A tryptophan on a short helix is the most distinctive residue of this site on a lipocalin-like domain-containing protein from an unclassified Oleiphilus. Beside it lie strands bearing both charged and nonpolar side chains, and a hydrophobic loop. All structures and effects described here are computed, and none rests on a binding measurement.

The target sequence is: MKNIILTIIIGLLAGCGFQQYKPNESLVIGNQSCTSLSGKYTLNFENYSHYNSLGFWQLRQYDQFEINASANELLFTGYKNESVVNSSQILRPDWSCSKGILAIDIKNETQNNGGVTVYEARSLQLYSYKAGEVYVRYKQTSTGLAFLIPVSTFDDSVVKLNALH

The starting design, a 90-residue helical minibinder, is: SEEAAALFPALQKAAKAYLKAYREEEASGDDDDGEKAEEAYRRFKIYLKALSKKLKKASKKNPSLQRKLARARKALKDDNPEKVVEILNQ

Predicted complex (target, then binder):
Amino acid sequence: MKNIILTIIIGLLAGCGFQQYKPNESLVIGNQSCTSLSGKYTLNFENYSHYNSLGFWQLRQYDQFEINASANELLFTGYKNESVVNSSQILRPDWSCSKGILAIDIKNETQNNGGVTVYEARSLQLYSYKAGEVYVRYKQTSTGLAFLIPVSTFDDSVVKLNALH
Amino acid sequence: SEEAAALFPALQKAAKAYLKAYREEEASGDDDDGEKAEEAYRRFKIYLKALSKKLKKASKKNPSLQRKLARARKALKDDNPEKVVEILNQ
Repeated sequence: MKNIILTIIIGLLAGCGFQQYKPNESLVIGNQSCTSLSGKYTLNFENYSHYNSLGFWQLRQYDQFEINASANELLFTGYKNESVVNSSQILRPDWSCSKGILAIDIKNETQNNGGVTVYEARSLQLYSYKAGEVYVRYKQTSTGLAFLIPVSTFDDSVVKLNALH
Repeated sequence: SEEAAALFPALQKAAKAYLKAYREEEASGDDDDGEKAEEAYRRFKIYLKALSKKLKKASKKNPSLQRKLARARKALKDDNPEKVVEILNQ
């Protein structure tokens, strides 16, 4: 009995490691502004599968990264070994703020190769439900024709960020 | 259907490419390998979706292949690309 209960508890905990917390606009803090999302962060994949982390490869390459969001400007800084290794300004329309969700378009393009014609959209969305807690969502869609067959595929993954100061 | 069976080799090839890219990224942790693995994953999902839709619309049903694709989709959700390739090669 004790071993069966432990096995069930371990199985439940492993299942919880795949939980995603997707945005609910009514619960997002600062739903009129994204400036409160400014900060320095790390990713935490402790309870996430490697599969769920693939869309975050752009952020995984850094030990830390920094977002500085104002009304008109979005700055990104990536760090390795406490040194800046990437510094960039993300320009409109590649970023937006709506209802406290900061959306960053990574790449939107049409691909035509080998009988596949699809429009692919990839974005990161930052938001907060609780002061000091920020989440990042990777959203990806592919829509079009594969061998003349209409297809629509997607990925939608969420990871909690660890806020630094 | 015959059209669906013609797409199956392309799906098998995409699954093998995904497994290869997955293993390389897992071993290295390199950002270039991460981008390649994510792209291979997207390609495989597109092919899997296309074949699945073709089978559903086919005038001749192929329930054995439909079950094989369902098993492969579950293995993909379970983060097991080795099992995906194994299932598709059965």

Helix 2 of the binder runs from target W57, across the strands, to the loop containing target F147 and I149, with helix 1 alongside. Each mutant is made from and compared with the best design so far, called the baseline. Edits always refer to the binder, and target residues are marked as such.

Y47F+K49P+L76F is predicted to impair binding severely. In the baseline, Y47 rests on target V116 and F147, and K49 on target V151 and T153, but the mutant cannot be placed reliably. Proline probably disrupts helix 2, although the other edits may contribute.

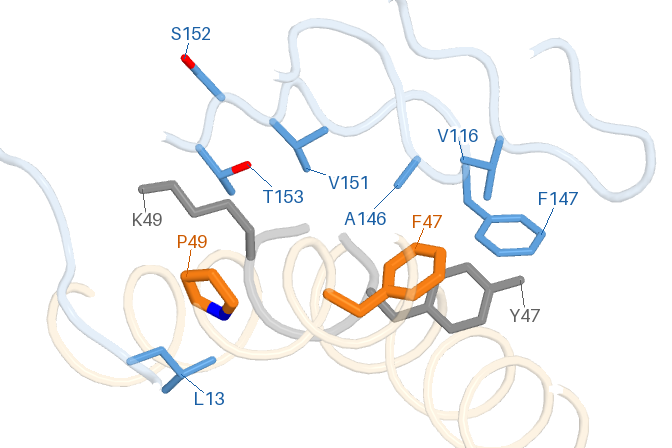
Y47F and K49P near target V116, F147, V151 and T153, with old side chains gray, new ones orange and target residues blue. Only one of the repeated predictions is pictured each time, with dashes for its possible hydrogen bonds; some don't hold up in repeat predictions, and the text doesn't count them.

Y18W+D31S+R42N is predicted to be neutral. W18 loses the tyrosine's contact with target L54, and N42 gives up the salt bridge to target E120 while still touching target Q140. A new hydrogen bond from S31 to the backbone of target W57 may compensate, as may removing a positive charge near target R122.

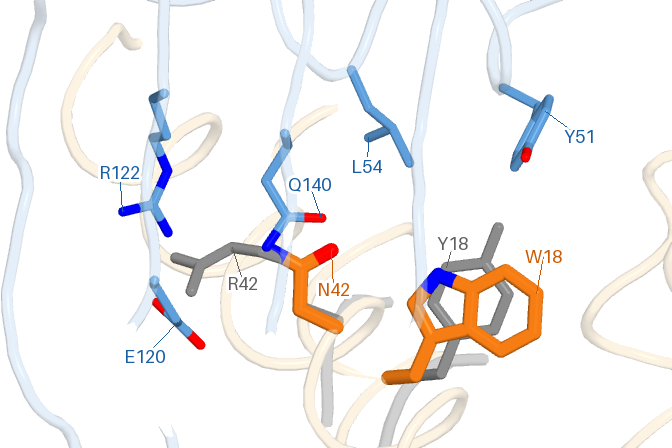
R42N and Y18W with target L54, E120, R122 and Q140.

With E2R+E38D+Y41R, predicted affinity is essentially unchanged. The shorter D38 still pairs with target R122 and hydrogen-bonds to target Y138. R41 trades a hydrogen bond to target Y51 for a salt bridge to target D155, while R2 and E78 have little or no contact.

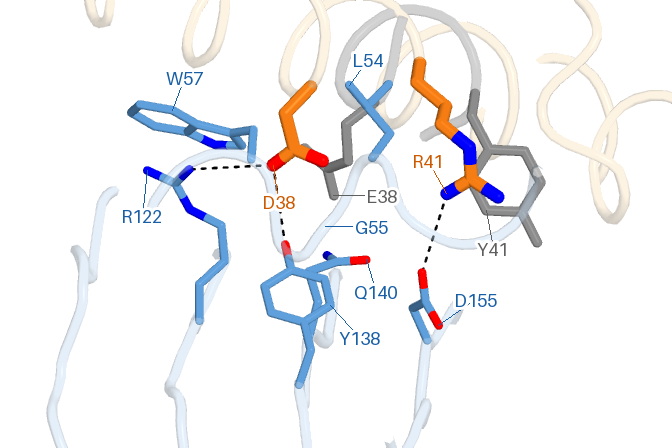
E38D and Y41R with target L54, R122, Y138 and D155.

E35M+E38L+K49Q+K53E scores far below the baseline, and no dependable complex emerges. Leucine cannot reproduce the polar bonds of E38 to target R122 and Y138, and E53 reverses the charge of a lysine that bonded to the backbone of target P150. Either change could be responsible.

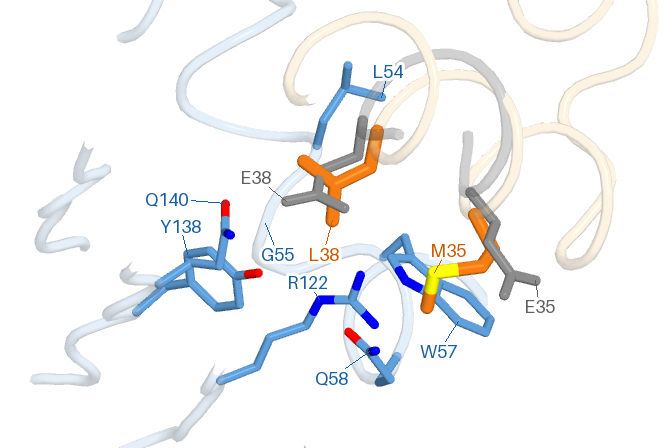
E38L and E35M with target W57, R122 and Y138.

E25F+E35R+R42H+L76F leaves the modelled interaction about as strong as before. F25 replaces polar bonds to target H50 and R60 with packing against target L54 and R60. R35 stays on target W57, and H42 exchanges the salt bridge to target E120 for a hydrogen bond to target Q140.

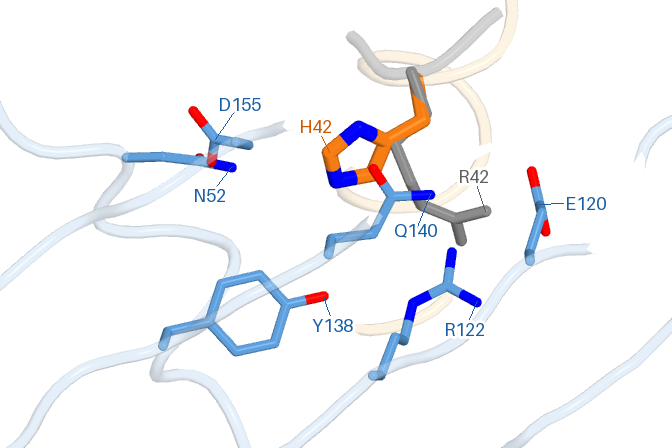
R42H with target E120, R122, Q140 and D155.

Predicted affinity is much lower for E25Y+G34A+K45Q. Y25 hydrogen-bonds to target R60 and A34 meets target W57, but Q45 leaves target T153 and the backbone of target F154 for target D155. R42 also loses its salt bridge to target E120. The added methyl at position 34 may hinder close approach of the helix, though no edit is isolated.

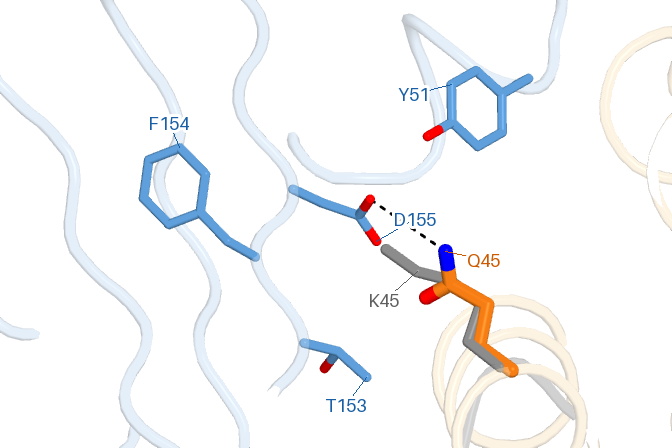
K45Q with target T153, F154 and D155.

E25F+D31A+E38D+Y41K is predicted to improve binding and becomes the baseline. F25 and A31 both settle against target W57, replacing acids with nonpolar groups suited to an indole ring. D38 keeps the salt bridge to target R122, K41 forms one with target D155, and E26 takes over the pairing with target R60. Since E25F and E38D each appeared in neutral mutants, the gain may depend on the combination.

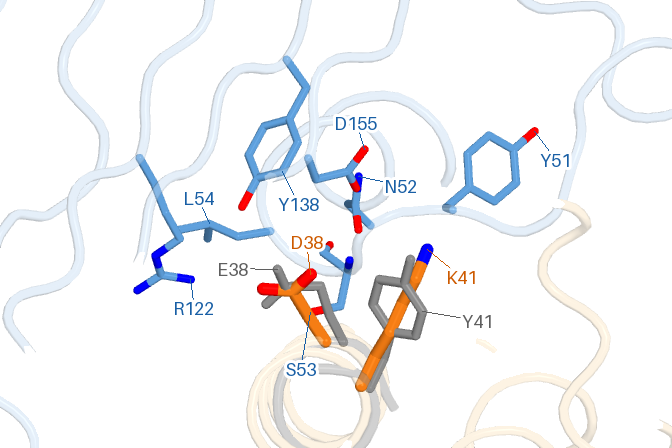
E38D and Y41K with target L54, R122, Y138 and D155.

The modelled interaction gets much weaker with E26L+E39H+I46Y. L26 abandons the salt bridge to target R60, while H39 gains a hydrogen bond to target Q111. I46 sat against target V116, V118 and S142, whereas the larger Y46 leaves V116 and reaches target E120 and T153. This patch may suit a compact aliphatic side chain better.

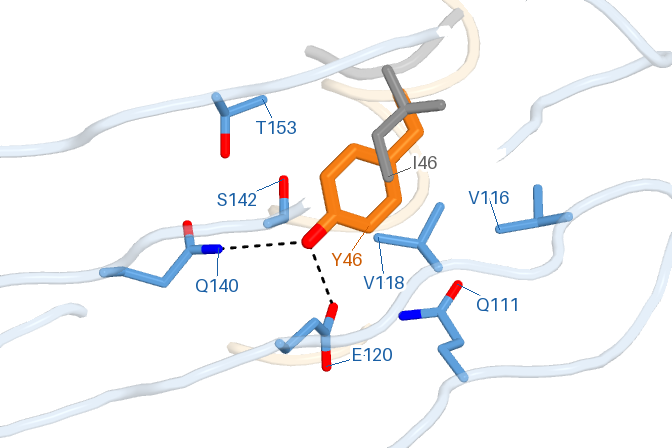
I46Y with target V116, V118, E120, S142 and T153.

E39D+K41R+R43E is predicted to be deleterious. R41 retains the pairing with target D155, and D39 pairs with target R122 but also approaches the like charge of target E120. E43 still bonds to target N113, yet loses the arginine's contacts with its backbone and with target V116. E26 parts from target R60 as well.

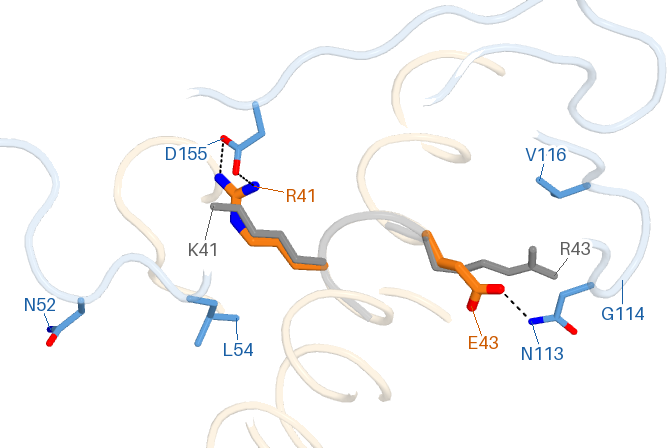
K41R and R43E with target N113, V116 and D155.

A31M+D38S+E39Y scores above the baseline and is carried forward. M31 offers target W57 a longer nonpolar side chain, and S38 holds target R122 by a hydrogen bond in place of a salt bridge. Where E39 only grazed target Q111, Y39 lies against it and hydrogen-bonds to target N113. R42 gains a salt bridge to target E109, and R43 a hydrogen bond to target Q111. Removing acids near target E109 and E120 may also help.

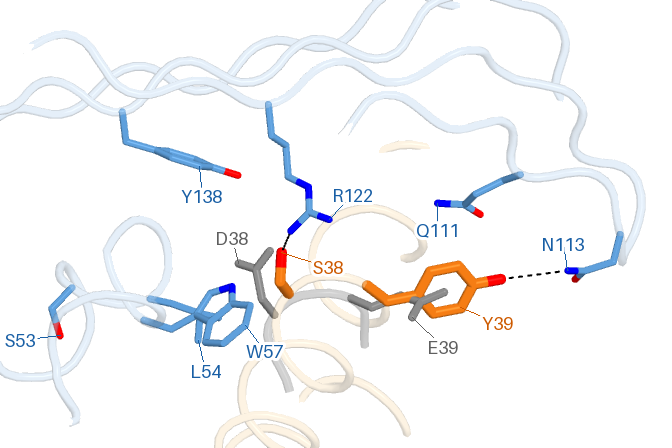
D38S and E39Y with target Q111, N113 and R122.

For G34A+K45M+D79G, predicted affinity is lower. M45 stays on target T153 but cannot hydrogen-bond to the backbone of target F154. Positions 34 and 79 make only glancing contact before and after, yet the pairing of E26 with target R60 and the packing of K41 on target L54 both disappear, suggesting that the helices sit differently.

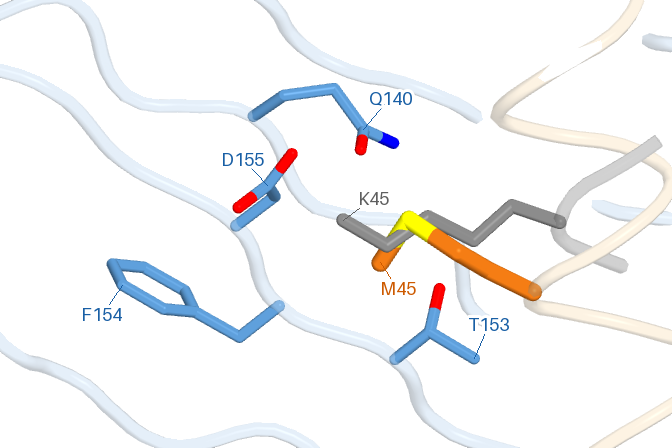
K45M with target T153, F154 and D155.

L7R+E35Q+K41R is predicted to impair binding. Q35 remains on target W57, shedding both a repulsion from target E109 and a salt bridge to target R122. R7 puts a charge where leucine met target F147. R41 gains a salt bridge to target D155, which this baseline lacks, but that appears not to offset the other changes.

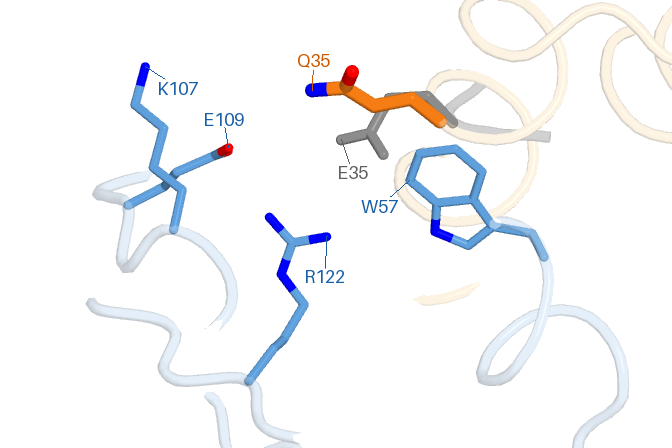
E35Q with target W57, E109 and R122.

M31A+S38D+K45M scores level with the baseline, which is retained. A31 still touches target W57, D38 bonds to target R122 and Y138, and M45 packs against target F154 and D155 without the backbone hydrogen bond. That bond therefore seems dispensable here. Reverting positions 31 and 38 at no net cost hints that Y39 drove the earlier gain, although K45M confounds the comparison.

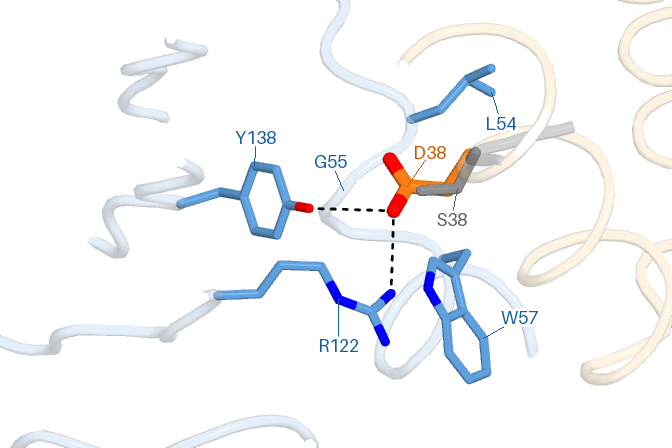
S38D with target W57, R122 and Y138.

Y39R+R43N+A50T+K54R is predicted to be strongly deleterious, leaving no credible binding mode. It replaces both Y39 and R43, which engaged target Q111 and N113. It also enlarges A50, which lay just at the edge of target A146, I149 and V151, and alters the lysine on I149. Lost bonds and crowding are both plausible causes.

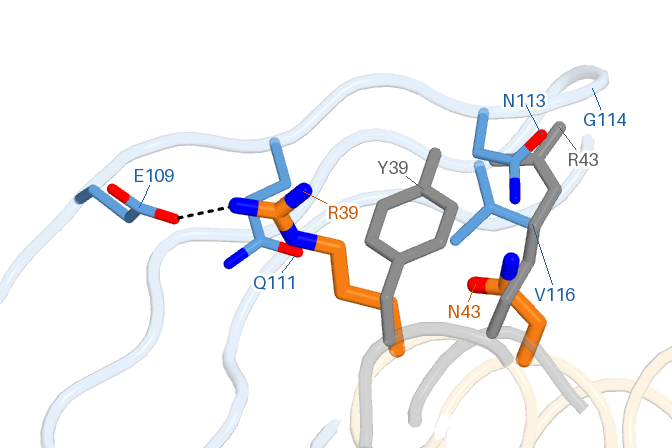
Y39R and R43N with target Q111, N113 and V116.

Predicted affinity is far lower with F25E+K49M+K53Y+K77Q, and the binder shifts on the target. E25 pairs with target R60, while E26 loses that pairing and the phenyl ring's packing on target L54 and W57 is gone. M49 keeps the lysine's partners and adds target L13. Y53 stays on target I149 but drops the backbone bond to target P150, and Q77 remains peripheral.

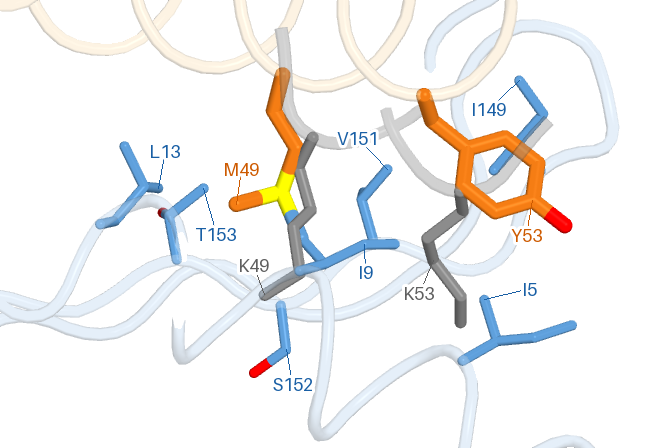
K49M and K53Y with target L13, I149, V151 and T153.

M31I+K41R+K45S+A50I scores far below the baseline and gives no trustworthy pose. The old side chains at 31, 41 and 45 lay on target W57, L54 and T153, respectively. Serine may be too short to replace that lysine, and isoleucine may crowd position 50, but there are no new contacts to test either idea.

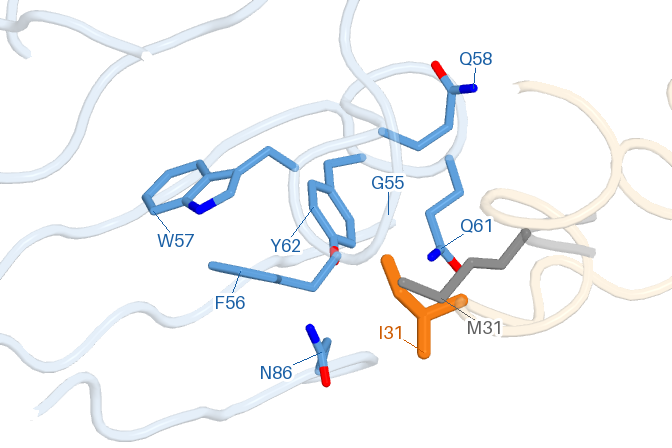
M31I with target W57, Q58 and Q61.

The modelled interaction also gets much weaker with M31A+K49R+A50E+E82D, whose placement is uncertain. A31 was tolerated earlier and E82 had no steady contact, so suspicion falls on positions 49 and 50. Arginine may fit target V151 and T153 less well than lysine, and E50 would bring a charge against the hydrophobic loop.

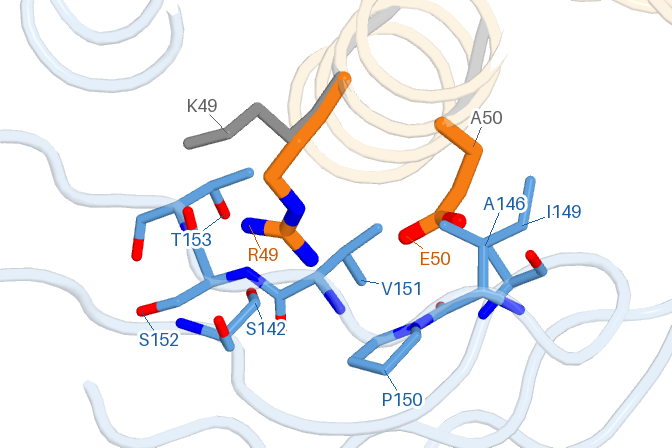
K49R and A50E, laid onto the baseline pose, with target A146, I149, V151 and T153.

L7Y+M31R+E35R+R42K is predicted to impair binding greatly. Y7 stays on target F147, and R31 and R35 on target W57, but the salt bridge from position 35 to target R122 is lost. K42 pairs with target E120 and no longer with E109, while Y39 and R43 lose hydrogen bonds to target N113. R35 and other replacements of R42 occurred in neutral mutants, so the damage may arise from the combination.

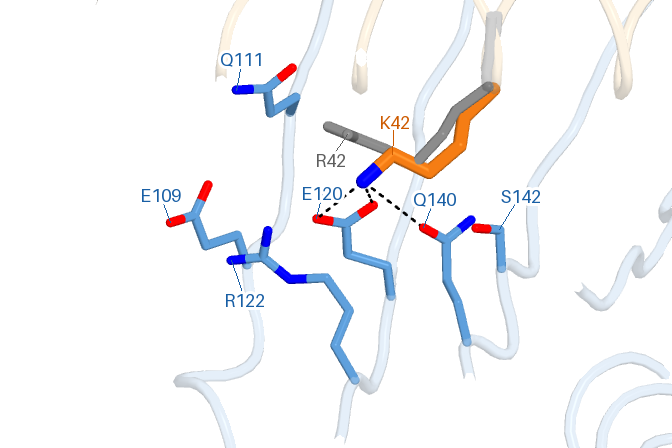
R42K with target E109, E120, R122 and Q140.

The best design overall carries E25F+A31M's precursor edit D31A and the later changes, giving the net edits E25F+D31M+E38S+E39Y+Y41K. It scores above the starting design and has a confidently predicted interface.

Its sequence is: SEEAAALFPALQKAAKAYLKAYREFEASGDMDDGEKASYAKRRFKIYLKALSKKLKKASKKNPSLQRKLARARKALKDDNPEKVVEILNQ

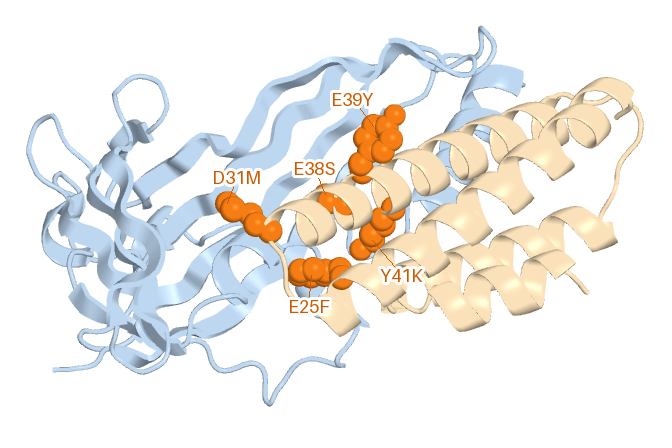
The final complex, with the target pale blue, the binder pale orange and side chains that differ from the start as orange spheres.

The predictions favor a binder that covers target L54 and W57 with nonpolar groups, using phenylalanine at 25 and methionine or alanine at 31. They favor acids at 26 and 35 facing target R60 and R122, with serine or aspartate at 38 also engaging R122. Y39 and R43 supply hydrogen bonds to target Q111 and N113, R42 pairs with target E109 and E120, and K41 lies on target L54. Farther along helix 2, a compact I46 and an aromatic Y47 cover the patch around target V116, while K45, K49, K53 and K54 lay their long side chains on the stretch from target I149 to F154.

Proline within helix 2, extra bulk at 34, 46 or 50, and replacement of K49 or K53 are best avoided, since every mutant containing one of these has lower predicted affinity. Because edits always came in groups, these preferences remain inferences about the individual positions.